Target, an AsnC-family transcriptional regulator from Candidatus Nitrosotenuis uzonensis: MIVMQKAYLLLSCEMGTEESVISALKSIDGIKAAIVTYGAYDIVAEIQTNTQREMDDVISFKIRQLKHVRSSVTLHATD

Starting nanobody: QVQLQESGGGLVAAGGSLRLSCAASGNTSNIFATGWYRQAPGKERELVASIFIFGNTNYADSVKGRFTISRDNAKNTVYLAMASLKPEDTAVYYCAAVTVSDVPGGNLGRIKYAYWGQGTQVTVSS

The site spans target strand residues, including Tyr8, Leu10, Ile35, Val44 and Val73 to His76, and the loops Thr37 to Tyr41 and Ala77 to Asp79. Numbering is sequential along each chain, with no antibody scheme. All structures and changes in binding are computed, and none has been measured. Each design is made from, and compared with, the best one so far, called the template.

## Design 1

F52L/L108V strengthens predicted binding. In CDR2, Leu52 packs on target Tyr8 as phenylalanine did. In CDR3, Val108 stops packing on target His76 but keeps their backbone hydrogen bond and its contacts with Tyr8, Leu75 and Ala77. Smaller hydrophobic residues seem sufficient, though the contacts do not explain the gain. Both replacements enter the template.

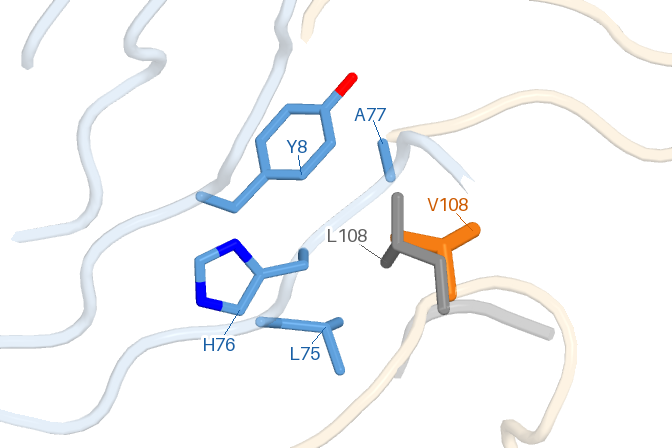
L108V beside target Tyr8, Leu75, His76 and Ala77, with the old side chain gray, the new one orange and the target blue. In every panel, a dashed line is a polar contact in that particular model; a bond that most other predictions lack is treated as absent in the text.

## Design 2

With N107Y, predicted binding is stronger. This CDR3 position trades a hydrogen bond to target Asp79 for packing on His76 and Thr78, suggesting that a broad ring is worth more here than the small amide's polar contact. Tyr107 is carried forward.

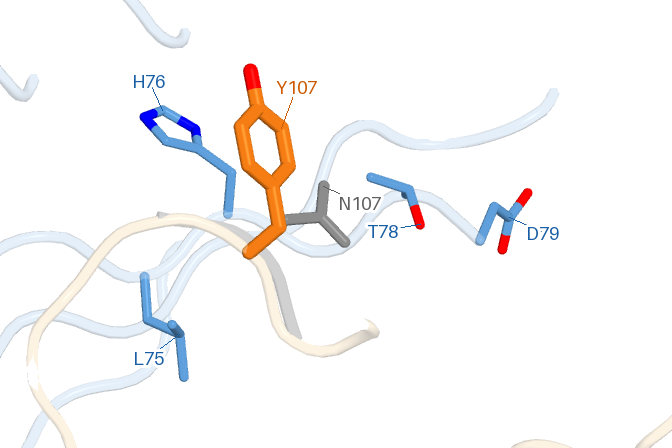
N107Y with target Leu75, His76, Thr78 and Asp79.

## Design 3

F54W/Y107S makes predicted binding much weaker, and no reliable pose emerges. In the template, Phe54 of CDR2 lies against target Tyr8, Ala33, Ile35, Val44, Ala45 and Glu46. Tryptophan may be too large for that patch, while serine removes the binder's ring at 107. Either could be responsible, and neither is kept.

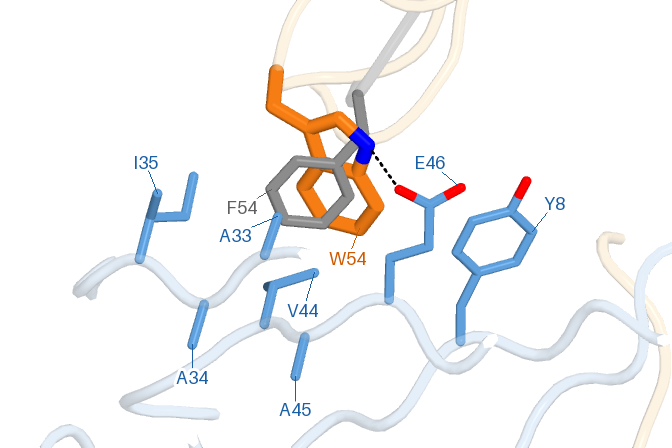
F54W with target Tyr8, Ile35, Val44 and Glu46.

## Design 4

Predicted binding is much weaker for I53Y/N56V/Y107N/V108L, which cannot be placed on the target with confidence. The CDR3 replacements restore starting residues that once supported a pose, so suspicion falls on CDR2. Tyr53 may crowd target Ile35 and Val44, and Val56 cannot reproduce asparagine's hydrogen bonds to target Lys6 and Tyr8. The template stands.

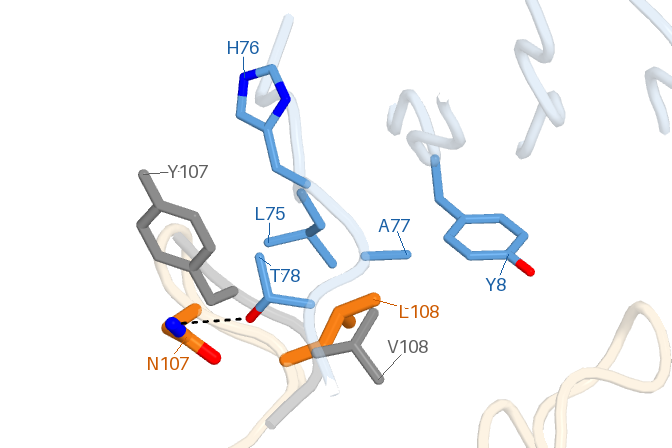
V108L and Y107N with target Tyr8 and Leu75 to Thr78.

## Design 5

L52F/F54L/S101G/P104I weakens predicted binding. Binder Leu54 covers most of the phenylalanine's patch but misses target Ala33, and Gly101 loses serine's hydrogen bond to the target Ala40 backbone. Binder Phe52 still meets Tyr8, and position 104 remains peripheral. The losses at 54 and 101 are plausible causes, though neither is isolated. The design is set aside.

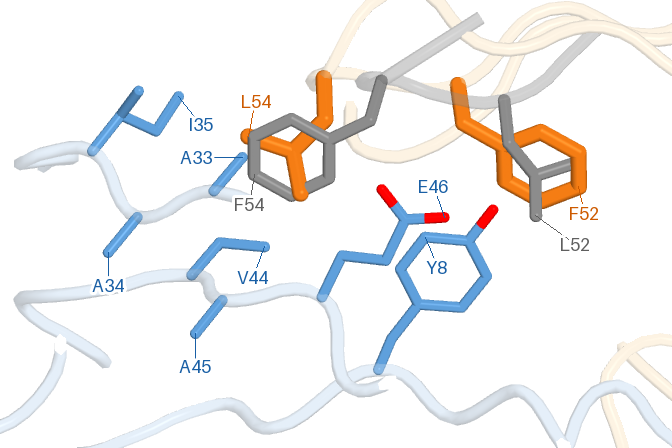
F54L and L52F with target Tyr8, Ala33, Ile35 and Val44.

## Design 6

For G105S/V108R, predicted binding is much weaker. Arg108 gives up valine's packing on target Tyr8, Leu75 and Ala77 and its backbone bond to His76. The pose shifts: binder residues 103 to 105 form backbone hydrogen bonds to target Tyr41, while Gly106 loses those to Thr74 and His76. A long, charged side chain probably fits this hydrophobic spot poorly, although Ser105 may contribute. Neither is retained.

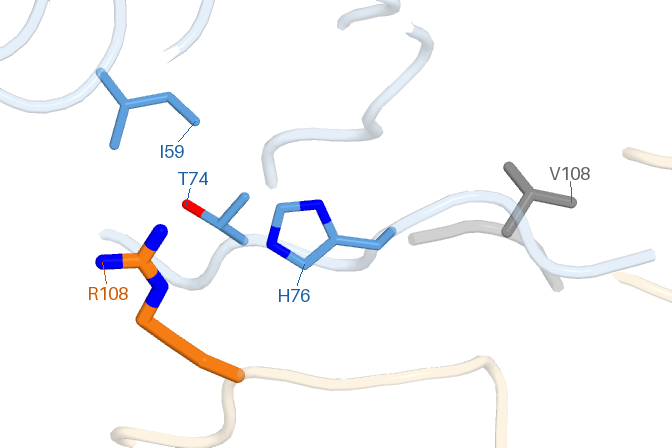
V108R with target Ile59, Thr74 and His76, the template overlaid on this design's pose.

## Design 7

P104R/G106D/Y107H/G109S gives stronger predicted binding. Binder His107 packs on target His76 and Ala77 and adds hydrogen bonds to the backbone of His76 and Thr78. Asp106 keeps the backbone bond to target His76 but not to Thr74, Arg104 and Ser109 make little or no contact, and some packing on target Leu10 and Leu75 is lost. A ring that also forms hydrogen bonds may explain the gain, but the four replacements are tested, and adopted, together.

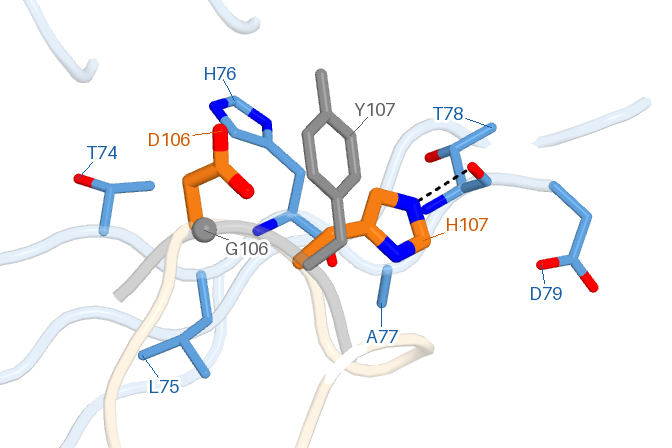
Y107H and G106D with target Thr74 to Asp79.

## Design 8

I53L/N56E/G105Y/V108Q leaves predicted binding much weaker. Binder Glu56 gains a salt bridge to target Lys6 and a hydrogen bond to Tyr8, but sits near the like charge of Glu46. Leu53 keeps isoleucine's partners, and Tyr105 reaches target Ala77. Gln108 makes no lasting contact, and binder residues 106 to 108 all lose their hydrogen bonds to target His76, probably the main cost. The template is unchanged.

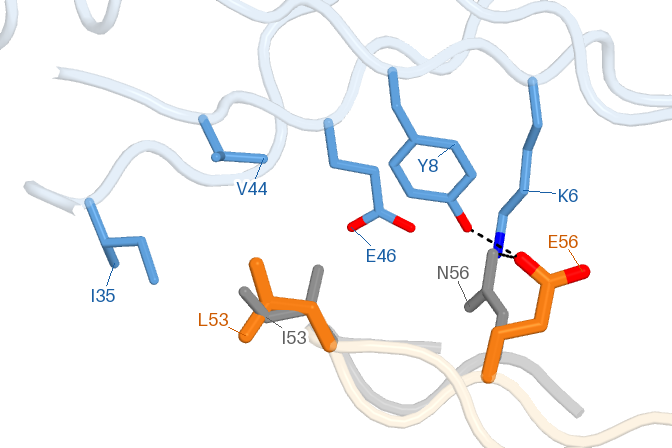
N56E and I53L with target Lys6, Tyr8, Ile35, Val44 and Glu46.

## Design 9

Predicted binding is about the same with G105P/D106P. Binder Pro105 packs on target Val73, which glycine only grazed, and Pro106 preserves the backbone bond to His76, presumably through its carbonyl. The loop appears to tolerate stiffening and to have no particular need for the aspartate side chain. The prolines are not adopted.

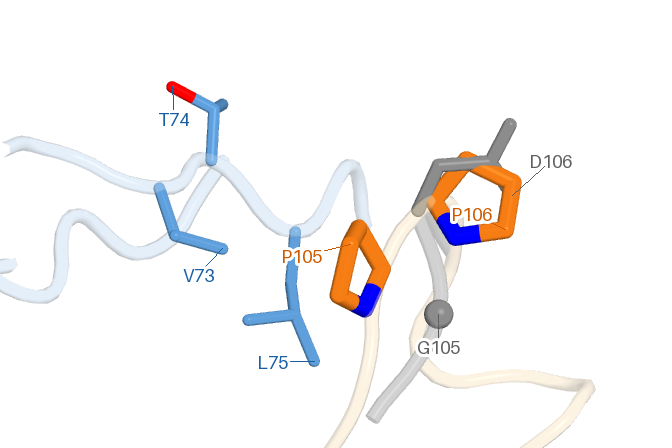
D106P and G105P with target Val73, Thr74 and Leu75.

## Design 10

S29Q/S101T results in weaker predicted binding. Position 29 in CDR1 only brushes target Tyr38, before and after. Thr101 retains a hydroxyl but loses the hydrogen bond to the target Ala40 backbone, perhaps because its extra methyl group hinders the approach. Both serines stay in the template.

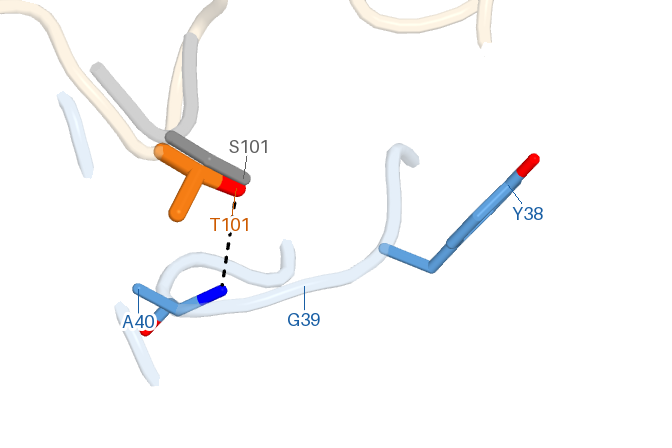
S101T with target Tyr38, Gly39 and Ala40.

## Design 11

With F54I/G105D, predicted binding is much weaker. The nanobody takes a different pose, in which Ile54 packs only on target Tyr8 and Val44, and Asp105 moves from the Val73 strand to the vicinity of target Lys26, Ala34 and Ile35. A branched side chain may be a poor substitute for the flat ring at 54, though the new charge could also matter. Both are dropped.

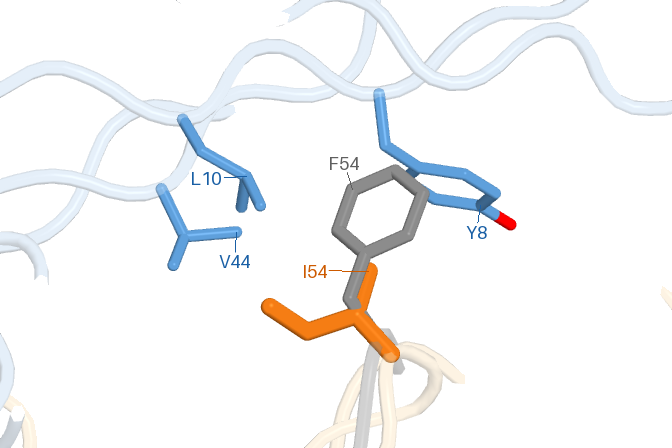
F54I with target Tyr8, Leu10 and Val44, the template overlaid on this design's pose.

## Design 12

N56S/V100T makes predicted binding stronger. Binder position 56 stays in marginal contact with target Lys6 and Tyr8. In CDR3, Val100 packed on target Tyr41, whereas Thr100 packs on Leu10, Thr37 and Val44 and hydrogen-bonds to Thr37. Threonine's methyl and hydroxyl suit this mixed surface, making it the likelier source of the gain. This design becomes the template.

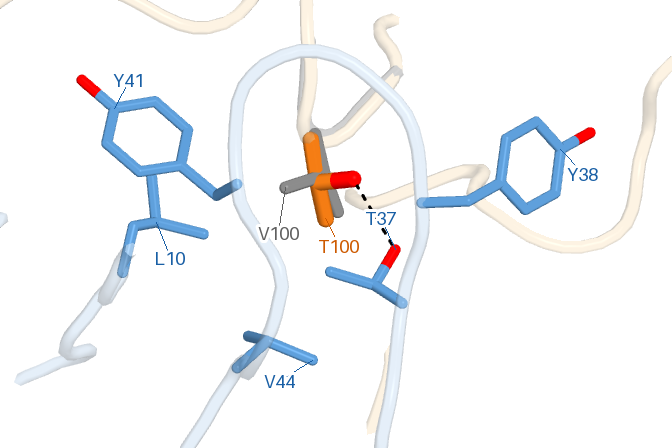
V100T with target Leu10, Thr37, Tyr41 and Val44.

## Design 13

Predicted binding is much weaker after S29G/N30Y/F32W/H107L. In CDR1, Gly29 loses contact with target Tyr38, and Tyr30 exchanges a hydrogen bond to the Tyr38 backbone for wider packing. Trp32 adds target Leu75, but binder Ile53 and Thr100 lose packing. Leu107 still touches target His76 without histidine's hydrogen bonds to His76 and Asp79. Added bulk apparently fails to offset these losses, and nothing is kept.

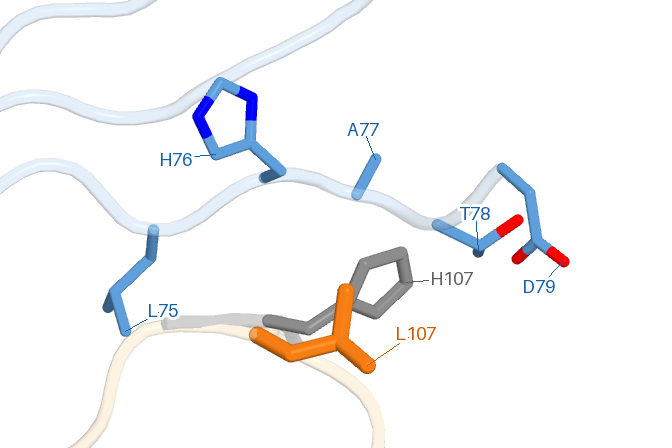
H107L with target Leu75 to Asp79.

## Design 14

T100P alone weakens predicted binding. Proline still packs on target Thr37 and Val44 but loses Leu10 and the hydrogen bond to Thr37, and neighboring binder Ser101 loses a bond to the target Tyr38 backbone. Gains in CDR1 and CDR2 do not compensate. The result supports a role for the hydroxyl, although proline also constrains the backbone. Thr100 stays.

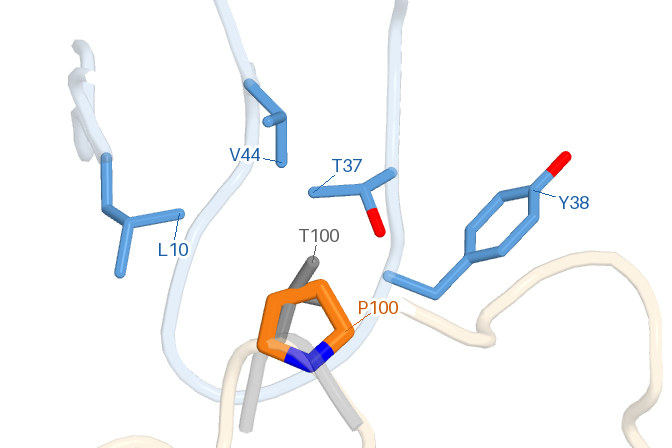
T100P with target Leu10, Thr37, Tyr38 and Val44.

## Design 15

I53L/H107I yields much weaker predicted binding. Binder Leu53 keeps target Val44 and adds Ile35. Ile107 packs on target Thr78 and Asp79, abandoning His76, Ala77 and histidine's hydrogen bonds, and a new salt bridge from binder Arg110 to Asp79 does not make up the difference. Position 107 is the more obvious suspect, but Leu53 is never tested alone. The template is retained.

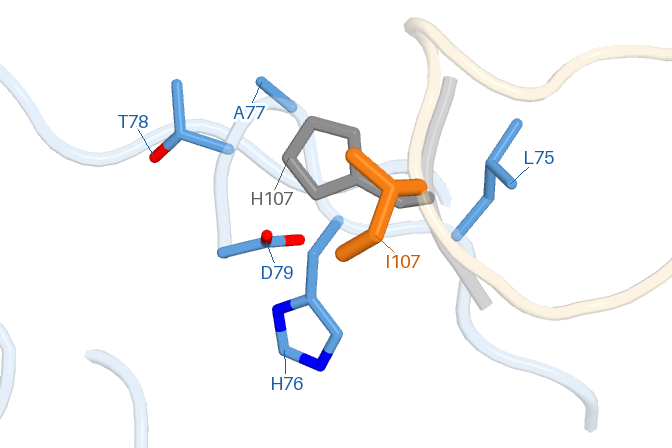
H107I with target Leu75 to Asp79.

## Design 16

With the single replacement F54Q, predicted binding is much weaker. Glutamine keeps only target Tyr8 from the ring's broad patch. The pose shifts, and binder Asn30, Phe32 and Thr100 lose interactions with target Tyr38, Tyr8 and Thr37, respectively. Phe54, which remains in the template, thus seems to position the other loops as well as cover hydrophobic surface.

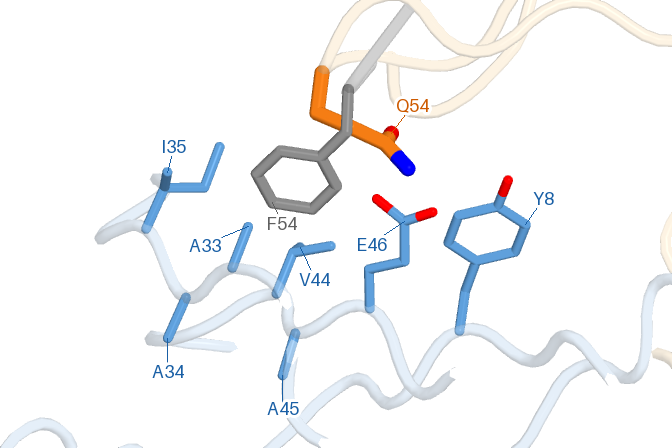
F54Q with target Tyr8, Ile35, Val44 and Glu46.

## Design 17

V103L leaves predicted binding essentially unchanged. The longer CDR3 side chain packs on target Leu10 and Leu75, which valine barely reached, while binder His107 loses its hydrogen bond to target Asp79. These effects may cancel, and Val103 is kept.

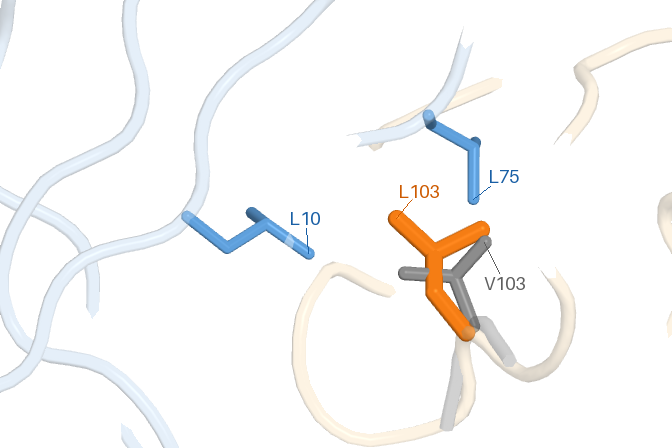
V103L with target Leu10 and Leu75.

## What the predictions favor

Design 12 is the best overall, with a confidently modelled interface and much stronger predicted binding than the starting nanobody. It carries F52L/N56S/V100T/P104R/G106D/N107H/L108V/G109S.

Final sequence: QVQLQESGGGLVAAGGSLRLSCAASGNTSNIFATGWYRQAPGKERELVASILIFGSTNYADSVKGRFTISRDNAKNTVYLAMASLKPEDTAVYYCAAVTTSDVRGDHVSRIKYAYWGQGTQVTVSS

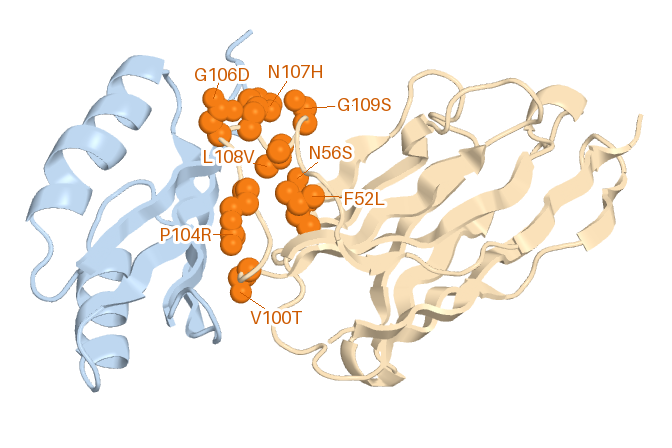
The final complex, with the target pale blue, the nanobody pale orange and side chains that differ from the start as orange spheres.

The predictions favor phenylalanine at binder position 54, covering the target patch around Tyr8, Ile35 and Val44, with hydrophobic support from Phe32, Leu52 and Ile53. Every design that replaces Phe54 has weaker predicted binding, although only glutamine is tested alone.

At the target's Thr37 to Ala40 loop, they favor small hydrogen-bonding side chains: binder Asn30, Thr100 and Ser101. Along target His76 to Asp79, they favor backbone pairing through binder positions 106 and 108, a ring at 107 (histidine in the best design) and a compact hydrophobic residue at 108. Binder positions 103, 104 and 106 appear more permissive.

The replacements to avoid, mostly judged in combination, are long polar residues at 108, aliphatic residues at 107 and those that break the hydrogen bonds at 100 or 101. New salt bridges and extra packing do not rescue predicted binding in the designs that lose these interactions.